Editing a minibinder against ATP synthase subunit delta

The target is ATP synthase subunit delta from Thermosipho melanesiensis.

Target sequence: MRYSTISSKYVNALLMVGKKVNKIEDYGELLKALCDVYVQFKDFFDNPAVKVWKKVETIKESFGTSIDKVFVNFVSLVFENKRQKFIPQIAAYYRYASIDVENKILVNVTTAEKLSSEELRAISEFVKKCVNRVPVIEEKIDESLIAGAVIEFSGKMIDVSVSGRLNKIAREVFSLRKG

Starting binder: SLQFEIFTLELHLQLAMIVIRSLEEQYEAAGGGPRAEKIMERIRETEARYAEVAQMLEEAKAQQ

Computed backbone of the complex, before any changes:
């Protein structure tokens, strides 16, 4: 996925402030919610007849006390510069960039069916033991898988599907391989 | 005007519900712990705002 130079500037500015005030994760959560609001009410937010202050007020009132002045100013800046159409890209890139800044590790998990909370915790603990970094799990459903899961992080792949299980039994030692 | 106020309150309720649902999804993805507890606190704060706005809307409609 490519991110524009415009989106990168907004993301980096918010990350800088978020790091200083220890709210990197908070702003990521708020950006996700902002993206969901924007996408579902695009006609309102993209309408040039609606003044910027009204768009910002609507967001402030919808989030209530969950947002701070920094985030409100960030939203104001986005709308003042007419960059609201980049909000989905900004939210996506911020999530990606914040993982690296917080020394976390992105973990892609592909399964045949959605994972339960207990299964997500098990994968998280497994990855944390392997690389001693906090995992951020991104789940994808691939119904063509018969059973098991494919776990991918740091350019390595663990295949716990049927074929991967047979290979793992033969080794007995925890191993990561790029598949 | 009263009609505009009602329209505005209805818009705020719809968007607040979207925020609540987004945070609920993020709460589930967090898988427990201090981060999840912080997200749940945000959910409760947004639900409280939703209830406040809903009461204001009911009062505004009663004046019609």
């Amino acid at each position: 996925m490519r991110y524009s130079t415009i989106s990168s500037k907004y993301v980096n500015a918010l990350l800088m402030v978020g790091k200083k005030v220890n709210k990197i994760e908070d702003y990521g959560e708020l950006l996700k919610a902002l993206c969901d609001v924007y996408v579902q009410f695009k006609d309102f937010f993209d309408n040039p007849a609606v003044k910027v202050w009204k768009k910002v007020e609507t967001i402030k009132e919808s989030f209530g006390t969950s947002i701070d002045k920094v985030f409100v100013n960030f939203v104001s800046l986005v709308f003042e510069n007419k960059r609201q159409k980049f909000i989905p890209q900004i939210a996506a890139y911020y999530r990606y960039a914040s993982i690296d800044v917080e020394n976390k590790i992105l973990v892609n998990v592909t399964t045949a069916e959605k994972l339960s909370s207990e299964e997500l915790r098990a994968i998280s603990e497994f990855v944390k033991k392997c690389v001693n970094r906090v995992p951020v799990i991104e789940e994808k459903i691939d119904e063509s898988l018969i059973a098991g899961a494919v776990i991918e992080f740091s350019g390595k792949m663990i295949d716990v599907s049927v074929s991967g299980r047979l290979n793992k039994i033969a080794r007995e030692v925890f191993s990561l391989r790029k598949g | 005007s009263l009609q505009f106020e009602i329209f505005t309150l209805e818009l705020h309720l719809q968007l607040a519900m979207i925020v609540i649902r987004s945070l609920e999804e993020q709460y589930e993805a967090a898988g427990g712990g201090p981060r999840a507890e912080k997200i749940m606190e945000r959910i409760r704060e947004t639900e409280a705002r939703y209830a406040e706005v809903a009461q204001m809307l009911e009062e505004a409609k009663a004046q019609q």

Every structure and binding outcome here comes from computation, not measurement.

Problem: A16, in the binder's first helix, rests against target S62. Is editing A to S at position 16 likely to reinforce the interaction?

Solution: Yes, likely reinforced, and this candidate becomes the incumbent. Serine hydrogen bonds to the backbone of target S62, probably helping by adding a polar contact with little extra bulk.

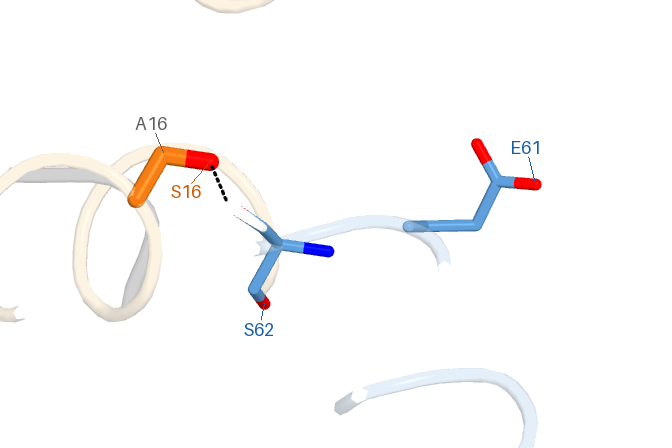
A to S at position 16 near target E61 and S62, with the old side chain gray, the new one orange and target residues blue. These views use one predicted model apiece and draw its polar contacts as dashes; the text goes by what most predictions agree on, which may be fewer bonds.

Problem: Binder E5, early in the first helix, has no lasting target contact. Does editing E to R at position 5 give tighter predicted binding than the incumbent?

Solution: No, predicted binding is weaker. Arginine makes no lasting contact either, so contacts don't explain the result.

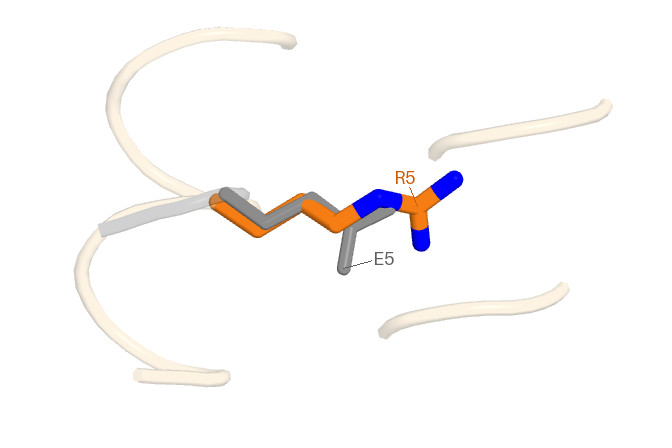
E to R at position 5, with no target residue close enough to draw.

Problem: The binder's first-helix V19 packs against target F63. Is V to I at position 19 a predicted gain, loss or neutral?

Solution: Neutral, so valine stays. Isoleucine also reaches target V37 and S62, but either branched hydrophobic residue seems sufficient.

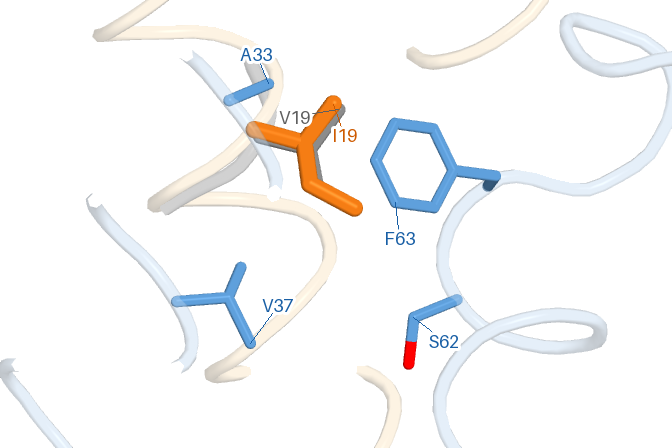
V to I at position 19, near target A33, V37, S62 and F63.

Problem: R44, in the binder's second helix, holds no steady target contact. Is R to N at position 44 likely to strengthen the interaction?

Solution: No, likely undermined. Asparagine is also out of contact, while binder H12 shifts from target T58 toward E61 and S62. Asparagine's poor fit in helices may contribute.

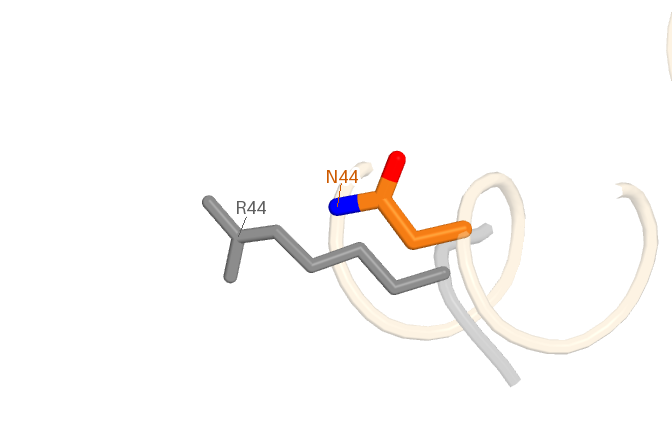
R to N at position 44, with no target residue within drawing range.

Problem: The binder's second-helix T46 only grazes target S62, F63 and S66. With T to I at position 46, is the candidate predicted to bind more tightly?

Solution: Yes, it is, and it becomes the incumbent, keeping S16. Isoleucine packs against target F63, whose aromatic ring plausibly prefers a hydrocarbon neighbor to a hydroxyl. Binder R42 gains a hydrogen bond to that residue's backbone and binder E45 settles against target G64, though S16 loses its hydrogen bond.

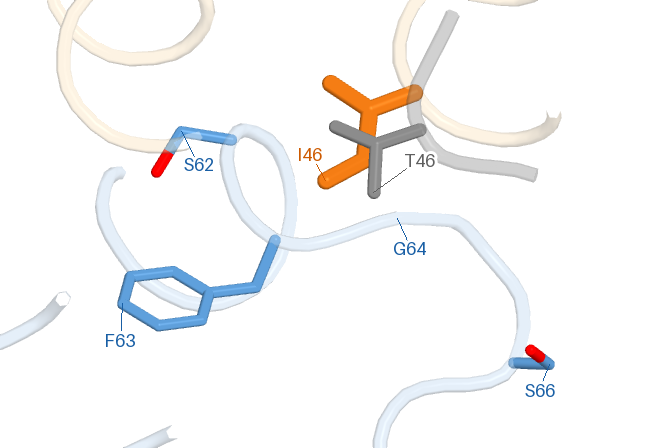
T to I at position 46, near target S62, F63, G64 and S66.

Problem: The binder's first-helix L15 lies against target V37, F41, F45 and T58. Is L to N at position 15 a predicted gain, loss or neutral?

Solution: A large loss, with no reliable bound arrangement emerging. A polar amide probably finds too few hydrogen-bond partners in this greasy patch.

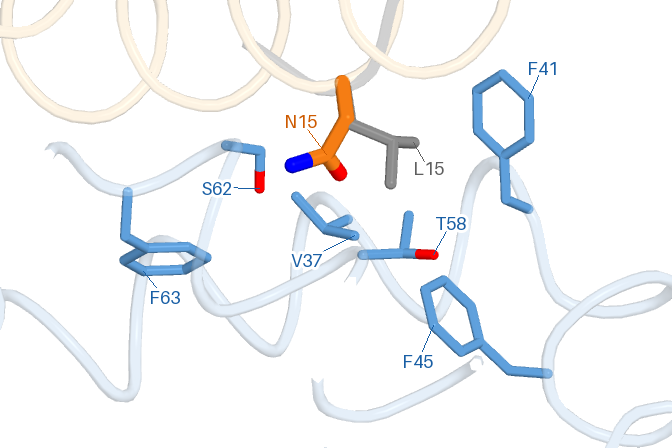
L to N at position 15, overlaid on the incumbent's pose near target V37, F41, F45 and T58.

Problem: Binder E10, in the first helix, lacks a consistent target contact. Is E to Q at position 10 likely to reinforce the interaction?

Solution: No, likely left as is. Glutamine also stays clear of the target, so this charge seems dispensable.

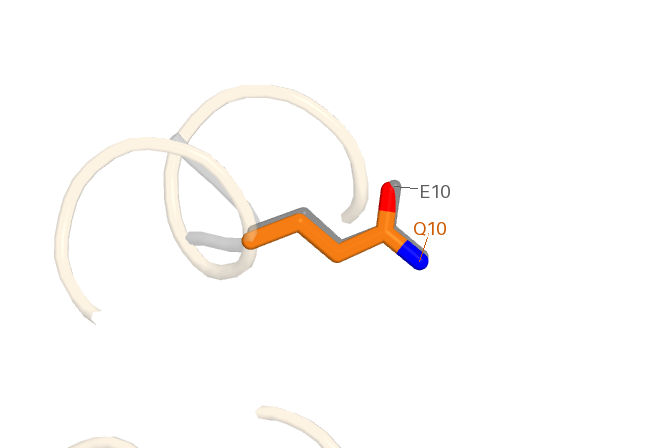
E to Q at position 10, with no target residue near enough to show.

Problem: The binder's second-helix A36 has no stable target contact. Does A to G at position 36 tighten predicted binding?

Solution: No, it is essentially unchanged. Glycine adds no contact, and binder L15 loses touch with target F45 at no apparent cost.

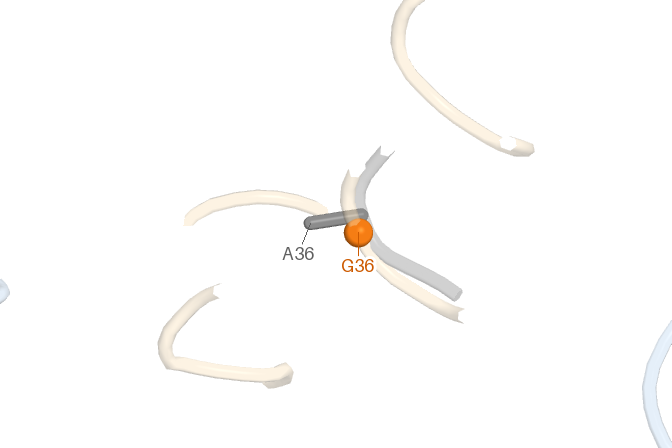
A to G at position 36, with no target residue close enough to draw.

Problem: Binder L15 still meets target V37, F41, F45 and T58. Is L to V at position 15 a predicted gain, loss or neutral?

Solution: Neutral, so leucine stays. Valine trades target F45 for S62 and keeps the rest. Set beside asparagine, this suggests that hydrophobic character matters more here than exact size.

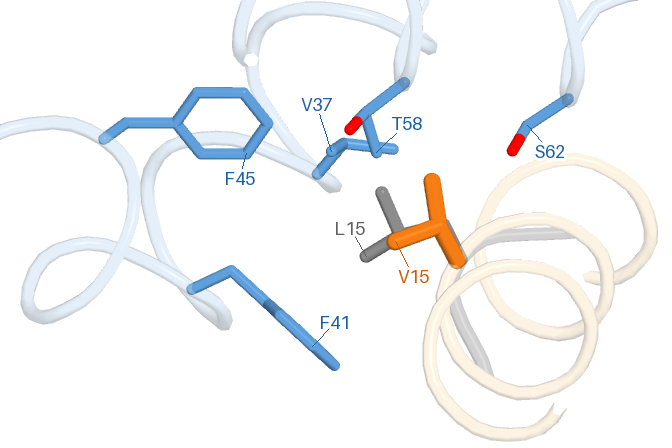
L to V at position 15, near target V37, F41, F45, T58 and S62.

Problem: The binder's second-helix K38 just brushes target D26. Is K to Q at position 38 likely to strengthen the interaction?

Solution: No, likely badly undermined. Glutamine holds no steady contact. Binder R42 gives up its hydrogen bond to target F63 and pairs with D26, while binder E45 leaves target G64. Lysine's charge may complement this acidic region even without close contact.

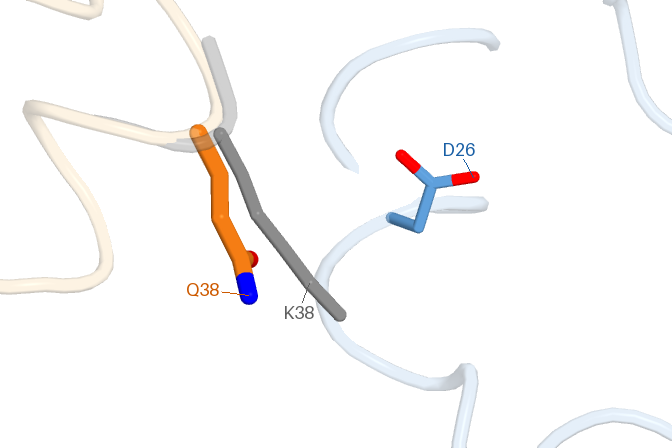
K to Q at position 38, near target D26.

Problem: The binder's first-helix I18 nestles against target D36, V37, Q40 and F41. With I to L at position 18, is the candidate predicted to bind more tightly?

Solution: No, predicted binding is much weaker. Leucine loses target D36, and binder L15 loses target V37 and F45. The two side chains are the same size, so leucine's different branching probably disturbs the packing.

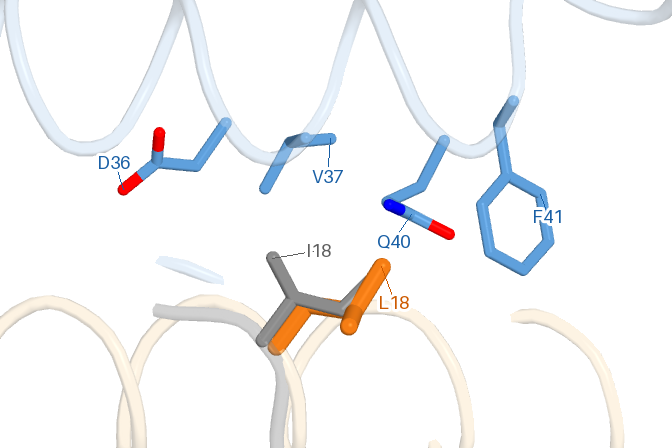
I to L at position 18, near target D36, V37, Q40 and F41.

Problem: Binder E28, late in the first helix, skims target S117. Is E to L at position 28 a predicted gain, loss or neutral?

Solution: Neutral. Leucine finds no lasting partner, suggesting that this peripheral position contributes little.

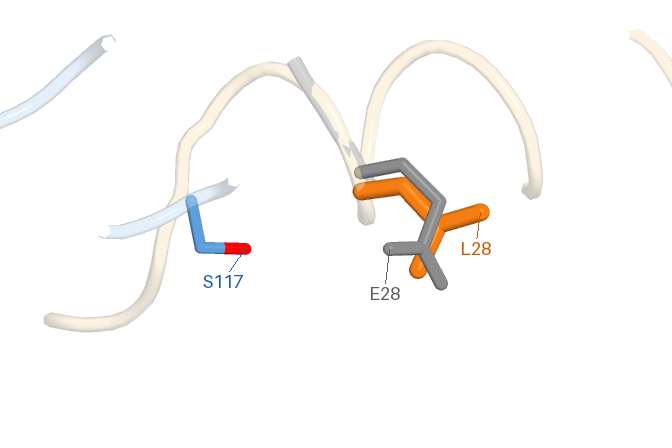
E to L at position 28, near target S117.

Problem: The binder's second-helix R42 leans on target L30 and hydrogen bonds to the backbone of target F63. Is R to L at position 42 likely to reinforce the interaction?

Solution: No, likely severely undermined, and the candidate cannot be placed with confidence. Leucine lacks arginine's reach, charge and hydrogen-bond donors, any of which may matter.

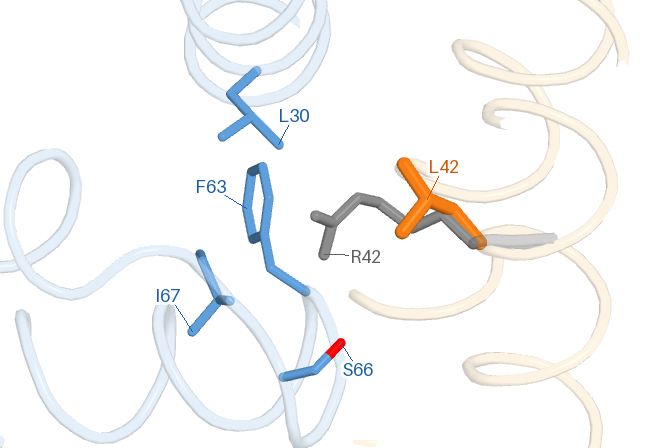
R to L at position 42, overlaid on the incumbent's pose near target L30, F63, S66 and I67.

Problem: The binder's first-helix Q26 rests against target E29 and K32, hydrogen bonding to the E29 backbone. Does Q to K at position 26 tighten predicted binding?

Solution: No, it is far weaker, and the modelled arrangement is uncertain. Lysine may fail to reproduce the amide's hydrogen bond, and target K32 may repel it.

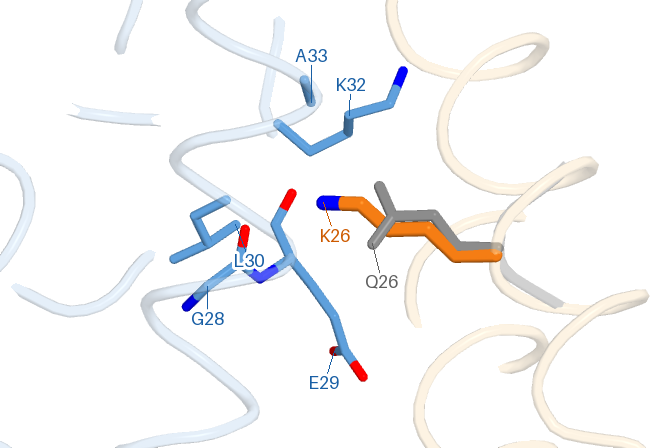
Q to K at position 26, overlaid on the incumbent's pose near target E29, L30, K32 and A33.

Problem: The binder's second-helix E45 lies along the target loop of G64, T65 and S66, hydrogen bonding to the latter two. Is E to A at position 45 a predicted gain, loss or neutral?

Solution: Neutral, so glutamate stays. Alanine merely grazes target T65. Binder S16 regains its hydrogen bond and binder R42 switches from the target's F63 backbone to D26. These shifts may compensate, or the loop bonds may be worth little in competition with water.

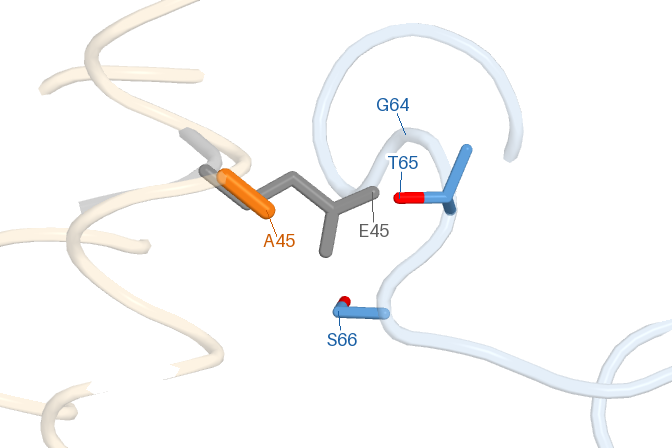
E to A at position 45, near target G64, T65 and S66.

Problem: The binder's first-helix S16 now only lightly touches target S62. Is S to L at position 16 likely to strengthen the interaction?

Solution: No, likely greatly undermined. Leucine packs against target S62, but binder L11 loses target F44 and T58, and binder L15 loses target V37. The extra bulk probably displaces the helix where alanine and serine both fit.

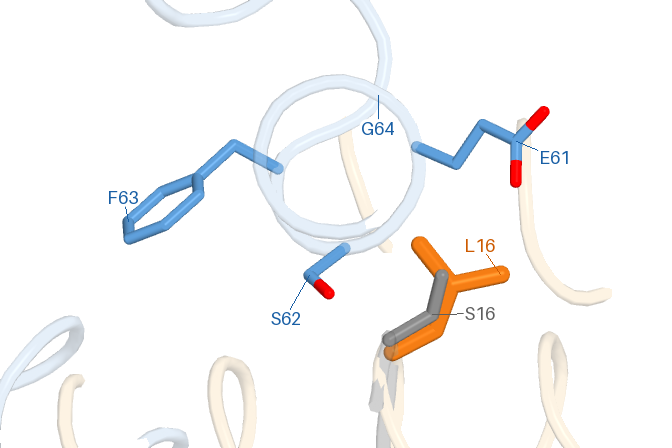
S to L at position 16, near target E61, S62, F63 and G64.

The best design carries A to S at position 16 and T to I at position 46. It is predicted to bind far better than the starting binder, with a confidently modelled interface.

Final binder: SLQFEIFTLELHLQLSMIVIRSLEEQYEAAGGGPRAEKIMERIREIEARYAEVAQMLEEAKAQQ

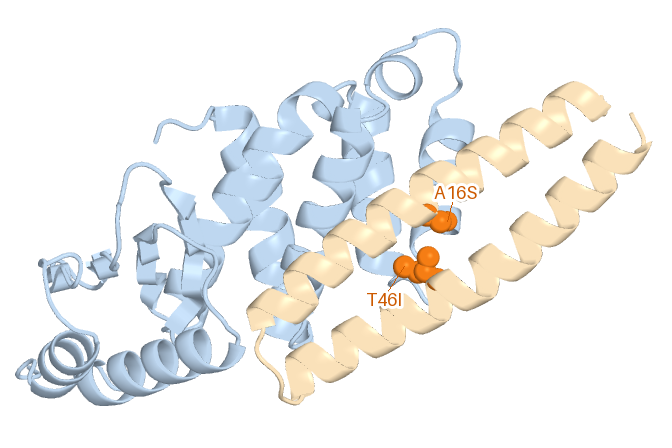
The final complex, with the target pale blue, the binder pale orange and side chains that differ from the start as orange spheres.

The predictions favor a hydrophobic binder face of L11, L15 and I18 against the target patch around V37, F41, F44 and F45, with binder V19 and I46 covering target F63. Position 15 accepts leucine or valine and position 19 valine or isoleucine, but position 18 prefers isoleucine to leucine. Position 16 favors a small residue, serine above all among those tried.

Around that core, the models favor glutamine at binder position 26, lysine at 38 near target D26, and arginine at 42 reaching the target's F63 backbone. Binder S22 hydrogen bonds to target D36, and binder R35 forms salt bridges with target E25, D26 and E29, though neither was edited.

The predictions argue against a polar amide at binder position 15, bulk at 16, positive charge at 26, and losing the basic side chains at 38 and 42. They also disfavor arginine at 5 and asparagine at 44, although neither holds a steady contact with the target.